Biochemist: The target is the sHSP domain of the mitochondrial 26.5 kDa heat shock protein from Arabidopsis thaliana: IFDNFNVNPFQLMGQVKEQDDCYKLRYEVPGLTKEDVKITVNDGILTIKGDHKAEEEKGSPEEDEYWSSKSYGYYNTSLSLPDDAKVEDIKAELKNGVLNLVIPRTEKPKKNVQEISVE

The starting nanobody, numbered sequentially along its chain, is: EVQLVESGGGLVKPGGSLRLSCAASGFTISSYRMAWFRQAPGKEREFVSAILRKGGTVYADSVKGRFTISRDNAKNSLYLQMNSLRAEDTAVYYCAATDRDLVFLFDENSFDYWGQGTLVTVSS

The predicted pose of the binder on its target:
């Protein structure tokens, strides 16, 4: 009887959407709960770490066709935040295996365009 | 024209040290996010370290404590001090740069400018 062991380092595939007032980041993190994920910001660097453990067993140990597997996922990724990111206001939500971050932006100066009349 | 030229690669025994250099031209390195990536034979290119515009640094877990990234703004050059080298550090090392506002540091596609690479071989 042979057990299969899987160690599965999982690269986070980040997606970004830039909006006028924020940046939205989306990471797929299947199998993780919010207790499995740690998000930190230090010196303009946002780091996402996560680990999870999954175990699967089929049959029983007394049978010739007994199967078991264990897997570990480890996520570690960093991104450099834009200069206009409001770090203190970052919000994160993990729902249905998707980690969503909203990174608010500082206000940008309005551009004033004036038309000069021709006399 | 933006150019990055790496140097300092070579053959070193396990436990040894090397210092890689990357000379930049066509831009000011303190205005960019600068990084080192490496590619071992038969493997994908992987992140090693980065230094941000204001001096913050990031390291891959596999090199933290052994490698030190730095820069010299007066020489417009990026450096990687590699200590306690191991056989798994054998790779072509690449200097990379980007001026994008938001950068996924571990993703090589976030970097727009690349050097040609310098080979580091760690062998008995």
């Amino acid at each position: 009887i042979f057990d299969n062991f899987n160690v599965n380092p999982f690269q986070l595939m980040g997606q970004v959407k830039e909006q006028d007032d924020c940046y939205k980041l989306r990471y797929e993190v299947p199998g993780l709960t919010k207790e499995d994920v740690k998000i930190t910001v230090n010196d303009g660097i946002l780091t996402i770490k996560g680990d999870h453990k999954a175990e699967e067993e089929k049959g029983s140990p007394e049978e010739d066709e007994y199967w078991s597997s264990k897997s570990y996922g480890y996520y570690n990724t960093s991104l450099s935040l834009p200069d206009d990111a409001k770090v203190e206001d970052i919000k994160a939500e993990l729902k249905n295996g998707v980690l969503n971050l909203v990174i608010p932006r500082t206000e940008k100066p309005k551009k004033n365009v004036q038309e000069i009349s021709v006399e | 024209e933006v150019q990055l030229v790496e140097s300092g690669g070579g053959l070193v025994k396990p436990g040894g040290s090397l210092r890689l250099s990357c000379a930049a031209s066509g831009f000011t390195i303190s205005s960019y996010r600068m990084a080192w990536f490496r590619q071992a034979p038969g493997k994908e290119r992987e992140f090693v370290s980065a230094i941000l515009r204001k001096g913050g640094t990031v390291y891959a877990d596999s090199v933290k404590g052994r490698f030190t990234i730095s820069r010299d703004n007066a020489k417009n050059s990026l450096y990687l001090q590699m200590n306690s080298l191991r056989a798994e550090d054998t790779a072509v090392y690449y200097c990379a740069a980007t001026d994008r506002d938001l950068v996924f540091l571990f993703d090589e596609n976030s970097f727009d400018y690349w050097g040609q690479g310098t080979l580091v071989t760690v062998s008995s």

All structures and binding outcomes here are computed, not measured.

The first design is p.Thr98Ile/p.Asp101Arg/p.Phe106Asp, in the nanobody's CDR3. If built, would it bind better than the starting sequence?

Structural biologist: Originally, Thr98 has no steady partner, Asp101 rests on target Pro82, and Phe106 covers target strand residues Asn76, Thr77 and Ser78. The variant is predicted to fall far short. It has no reliable pose, so contacts cannot explain why.

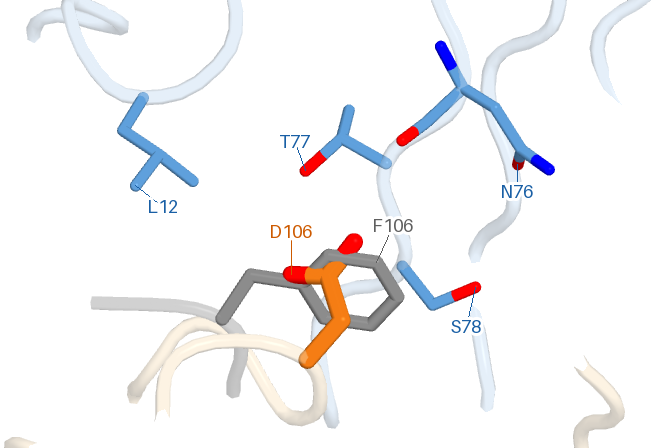
The p.Phe106Asp site near target Asn76, Thr77 and Ser78, with the old side chain gray, the new one orange and target residues blue. These views use one predicted model apiece and draw its polar contacts as dashes; the text goes by what most predictions agree on, which may be fewer bonds.

Biochemist: Would p.Phe104Pro/p.Glu108Pro mature affinity?

Structural biologist: In CDR3, Phe104 lies against target Gly14, Val16, Leu25 and Leu79, while Glu108 has no stable contact. Predicted affinity stays about flat. Pro104 only grazes target Val16, Ser78 and Leu79, and Pro108 remains unengaged, suggesting the aromatic ring is dispensable.

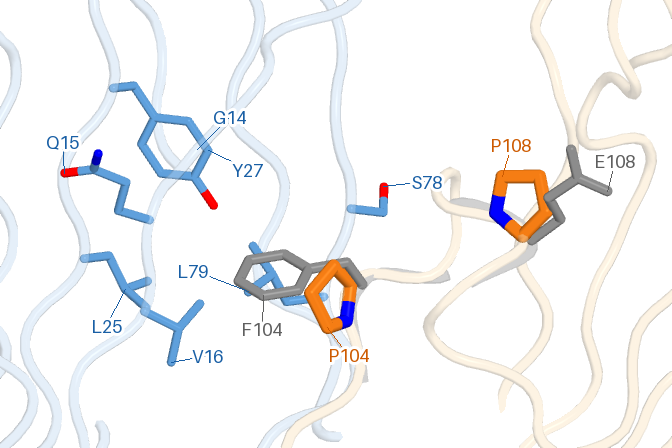
The p.Phe104Pro/p.Glu108Pro sites, with target Val16, Leu25 and Leu79.

Biochemist: Would p.Arg53Tyr/p.Leu102Phe/p.Phe106Asp be preferred over the parent sequence?

Structural biologist: Arg53 in CDR2 forms a salt bridge with target Asp83, Leu102 in CDR3 meets target Tyr23, Leu79 and Pro82, and Phe106 covers the strand. The parent sequence is predicted to bind far better. With no dependable pose, I cannot single out a cause.

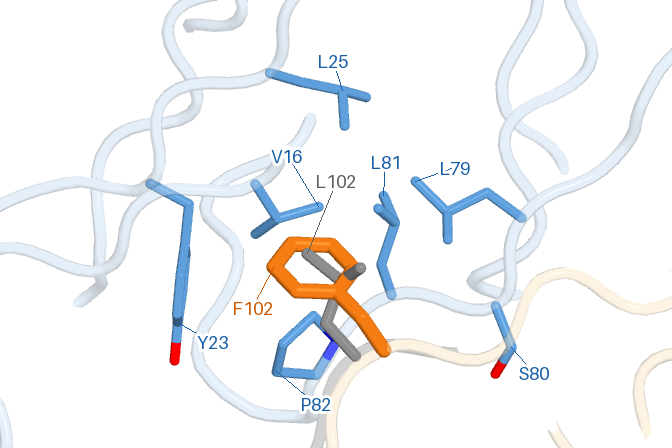
The p.Leu102Phe site among target Tyr23, Leu79 and Pro82.

Biochemist: Is p.Arg33Asn/p.Leu102Phe/p.Phe106Asp an upgrade?

Structural biologist: Arg33 in CDR1 hydrogen-bonds to target Ser80 and the Leu81 backbone; the other two start as before. It's a predicted sideways move. Asn33 only brushes target Ser80, Phe102 spreads across a hydrophobic target patch including Val16, Leu25 and Ile103, and Asp106 hydrogen-bonds to target Thr77 and Gln11. The two substitutions shared with the previous design can evidently be accommodated.

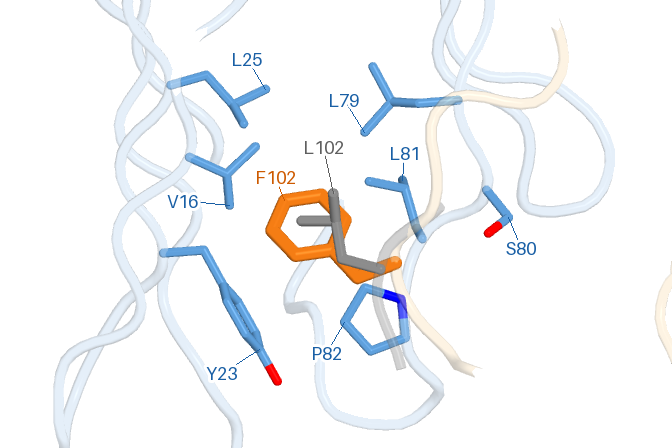
The p.Leu102Phe site with target Val16, Leu25 and Leu81.

Biochemist: Is p.Leu52Gln/p.Asp101Thr a help, a hindrance or neither?

Structural biologist: Leu52 in CDR2 leans on target Ile45 and Ser80, and Asp101 on target Pro82. A large hindrance is predicted, with no convincing pose. A polar amide may sit poorly against that isoleucine, but neither substitution is isolated.

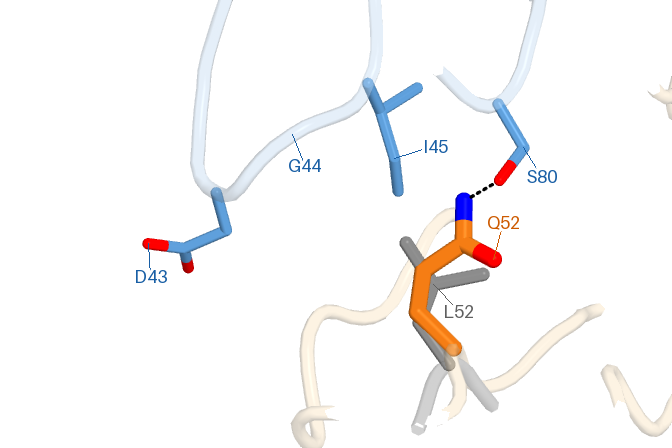
The p.Leu52Gln site beside target Ile45 and Ser80.

Biochemist: Verdict on p.Leu52Thr/p.Thr57Met/p.Phe106Ala?

Structural biologist: Leu52 rests on target Ile45, which CDR2's Thr57 just skims, and Phe106 lies along the strand. Probably detrimental, by prediction. Thr52 keeps the Ile45 contact and Met57 still only skims it, while Ala106 scarcely reaches target Gln11 and Ser78. A methyl group may offer the strand too little.

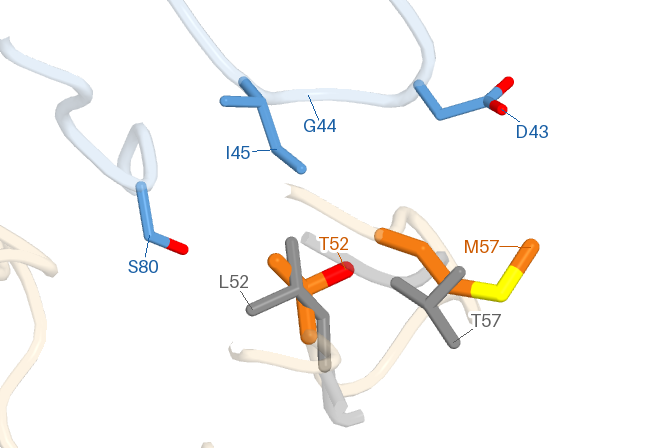
The p.Leu52Thr/p.Thr57Met sites near target Gly44, Ile45 and Ser80.

Biochemist: If p.Leu52Gly/p.Phe106Gln were built, would it beat the parent sequence?

Structural biologist: It replaces the leucine on target Ile45 and Ser80, and the ring over target Asn76 to Ser78. Most likely yes, by a large predicted margin, so it becomes the parent sequence. Gln106 hydrogen-bonds to target Thr77 and the backbone of Asn76 and Ser78. Gly52 hardly reaches target Ile45, but binder Leu105 now meets it. An amide can both donate and accept hydrogen bonds, which plausibly suits exposed strand backbone, though the credit belongs to the pair.

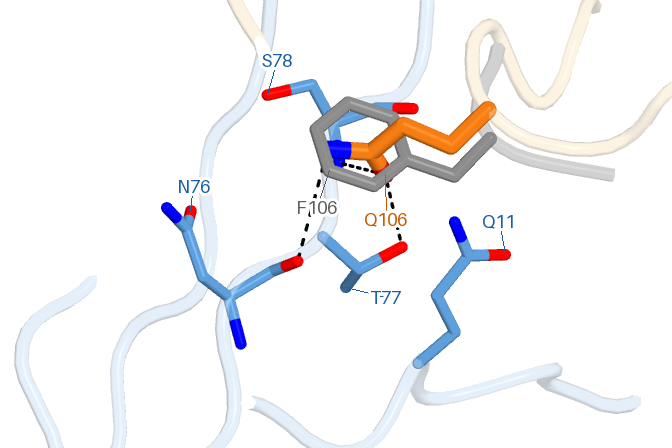
The p.Phe106Gln site alongside target Asn76, Thr77 and Ser78.

Biochemist: Would p.Arg33Asn/p.Asp101Leu count as affinity-maturing?

Structural biologist: Arg33 bonds to target Ser80 and Leu81, and Asp101 touches target Pro82. No, modelled affinity is roughly unchanged. Asn33 retains a bond to Ser80 and Leu101 still touches Pro82, so neither original charge seems essential.

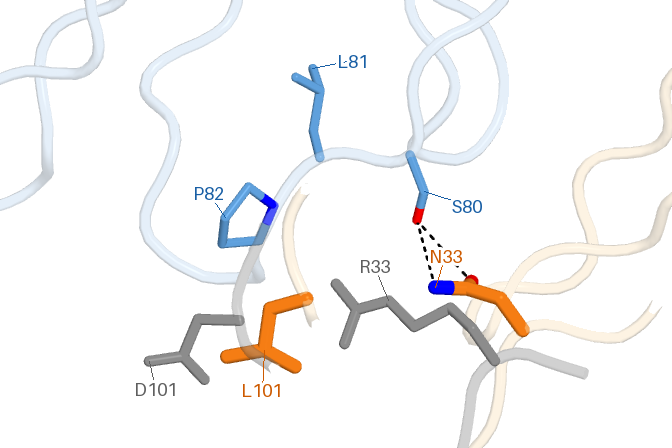
The p.Arg33Asn/p.Asp101Leu sites with target Ser80, Leu81 and Pro82.

Biochemist: Would p.Leu105His/p.Gln106Asp be preferred for engaging the target?

Structural biologist: Leu105 in CDR3 contacts target Ile45 and Ser80 and pairs backbones with Ser78, while Gln106 bonds along the strand. Neither sequence is predicted to bind better. His105 keeps the pairing and adds hydrogen bonds to target Ser78 and Ser80, but Asp106 bonds only to target Thr77. Gains and losses may cancel.

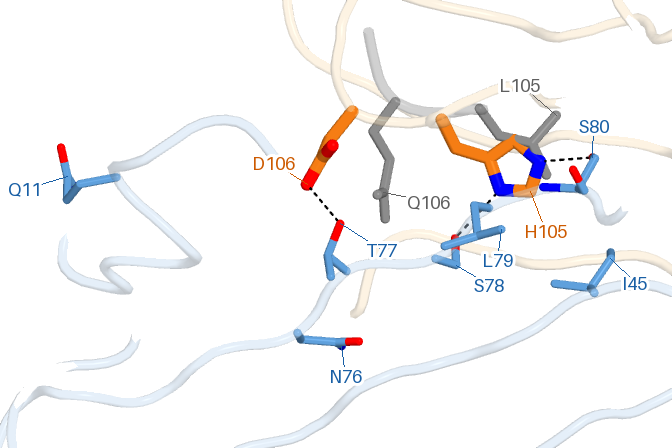
The p.Leu105His/p.Gln106Asp sites with target Ile45, Thr77, Ser78 and Ser80.

Biochemist: Is p.Arg33Gln/p.Val103His/p.Gln106Thr an upgrade over the parent sequence?

Structural biologist: Arg33 and the backbone of CDR3's Val103 both bond to target Ser80, and Gln106 to target Asn76 through Ser78. I'd expect a sideways move. Gln33 keeps its Ser80 bond, His103 loses the backbone pairing, and Thr106 bonds to target Gln11 and Thr77. New bonds elsewhere, including binder Gly56 to target Asp43, may compensate.

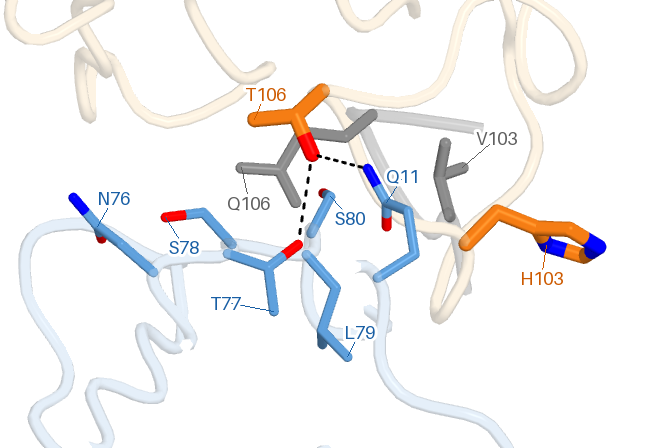
The p.Val103His/p.Gln106Thr sites with target Gln11, Thr77 and Ser80.

Biochemist: Does p.Val58Leu/p.Asp101Arg/p.Phe111Trp help, hinder or do neither?

Structural biologist: Val58 in CDR2 touches target Ile45 and Ser78, Asp101 touches target Pro82, and CDR3's Phe111 has no steady partner. It is predicted to hinder greatly. Leu58 keeps only Ser78, Trp111 stays unengaged, and binder Asp61 loses its bonds to target Tyr74 and Asn76. Arg101 gains a salt bridge to target Glu18 but sits near target Arg105 and Lys108. Repulsion between those positive charges could contribute.

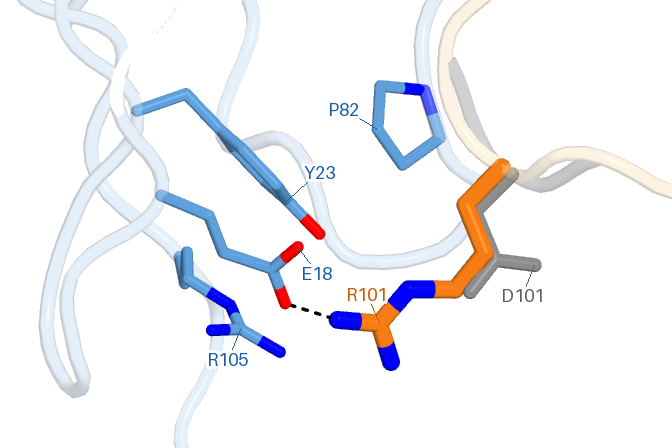
The p.Asp101Arg site with target Glu18, Pro82 and Arg105.

Biochemist: Your verdict on p.Phe104Ile/p.Gln106Asp?

Structural biologist: In this parent sequence, Phe104 contacts target Val16, Tyr27 and Leu79, and Gln106 bonds along the strand. Detrimental, the prediction says. Ile104 only brushes target Thr77 to Leu79, and Asp106 keeps bonds to target Thr77 and Ser78 but not Asn76. Binder Leu102 also leaves target Tyr23. Together, these losses may explain the decline.

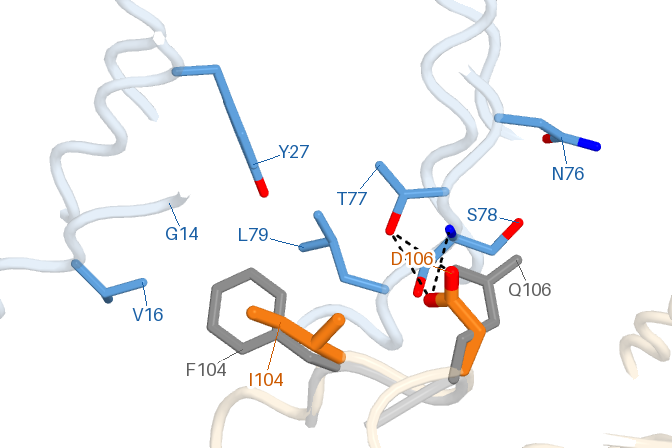
The p.Phe104Ile/p.Gln106Asp sites with target Val16, Tyr27, Thr77 and Leu79.

Biochemist: Assuming p.Val58Leu/p.Asp101Ala/p.Phe104Pro were built, would it beat the parent sequence?

Structural biologist: Val58 sits on target Ile45 and Ser78, Asp101 on target Pro82, and Phe104 on target Val16, Tyr27 and Leu79. Most likely yes: predicted binding improves, and all three carry forward. Leu58 and Ala101 keep those partners, Pro104 rests on target Leu79, and binder Leu102 gains a backbone bond with target Ser80. Proline may stiffen CDR3 for strand pairing, although the earlier design containing it shows no gain, so context probably matters.

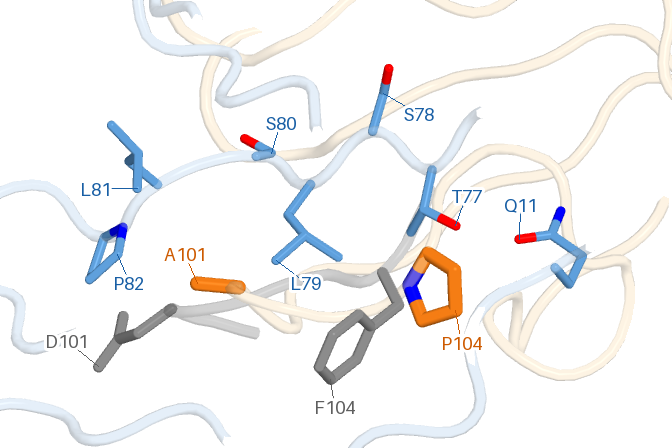
The p.Asp101Ala/p.Phe104Pro sites with target Leu79, Ser80 and Pro82.

Biochemist: Would p.Arg33Asn/p.Gly52Leu/p.Arg53Tyr mature affinity?

Structural biologist: Arg33 bonds to target Ser80 and Leu81, Gly52 grazes target Ile45 and Ser80, and Arg53 pairs with target Asp83. Yes, predicted affinity rises slightly, and the substitutions are kept. Asn33 bonds to Ser80, and Leu52 covers target Gly44, Ile45 and Ser80. Tyr53 hydrogen-bonds to Asp83 while binder Lys54 takes over the salt bridge. Restored packing with preserved charge pairing may explain the small gain.

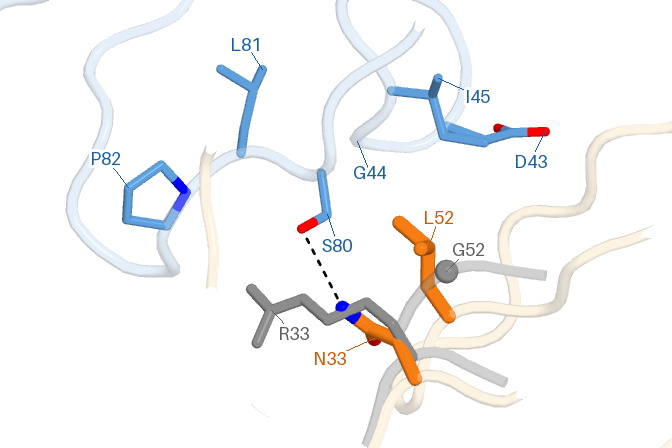
The p.Arg33Asn/p.Gly52Leu sites with target Gly44, Ile45 and Ser80.

Biochemist: Which design comes out best overall?

Structural biologist: That last one, predicted to bind far better than the start. It carries p.Arg33Asn/p.Arg53Tyr/p.Val58Leu/p.Asp101Ala/p.Phe104Pro/p.Phe106Gln, with position 52 back to leucine: EVQLVESGGGLVKPGGSLRLSCAASGFTISSYNMAWFRQAPGKEREFVSAILYKGGTLYADSVKGRFTISRDNAKNSLYLQMNSLRAEDTAVYYCAATDRALVPLQDENSFDYWGQGTLVTVSS

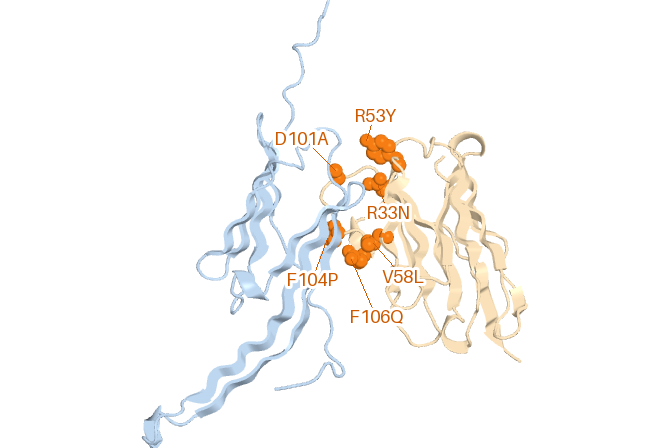
The final complex, with the target pale blue, the binder pale orange and side chains that differ from the start as orange spheres.

Biochemist: What does this target want from a binder?

Structural biologist: The predictions favor a CDR3 that pairs its backbone with target Ser78 and Ser80, here through binder Leu105 and Leu102. Position 102 suits a hydrophobic side chain facing target Val16, Tyr23 and Leu25. Glutamine at 106 supplies hydrogen bonds to the strand, while compact Ala101 and Pro104 rest on target Pro82 and Leu79.

Around that core, they favor binder leucines at 52 and 58 against target Ile45 and Ser78, a hydrogen-bonding residue at 33 for target Ser80, and a positive charge at 53 or 54 for target Asp83.

They argue against binder Arg101, present in two much poorer designs, and more tentatively against Gln52, Ile104 and Ala106. Asp106 never features in an improvement. Every substitution comes with others, so these preferences are inferred from combinations.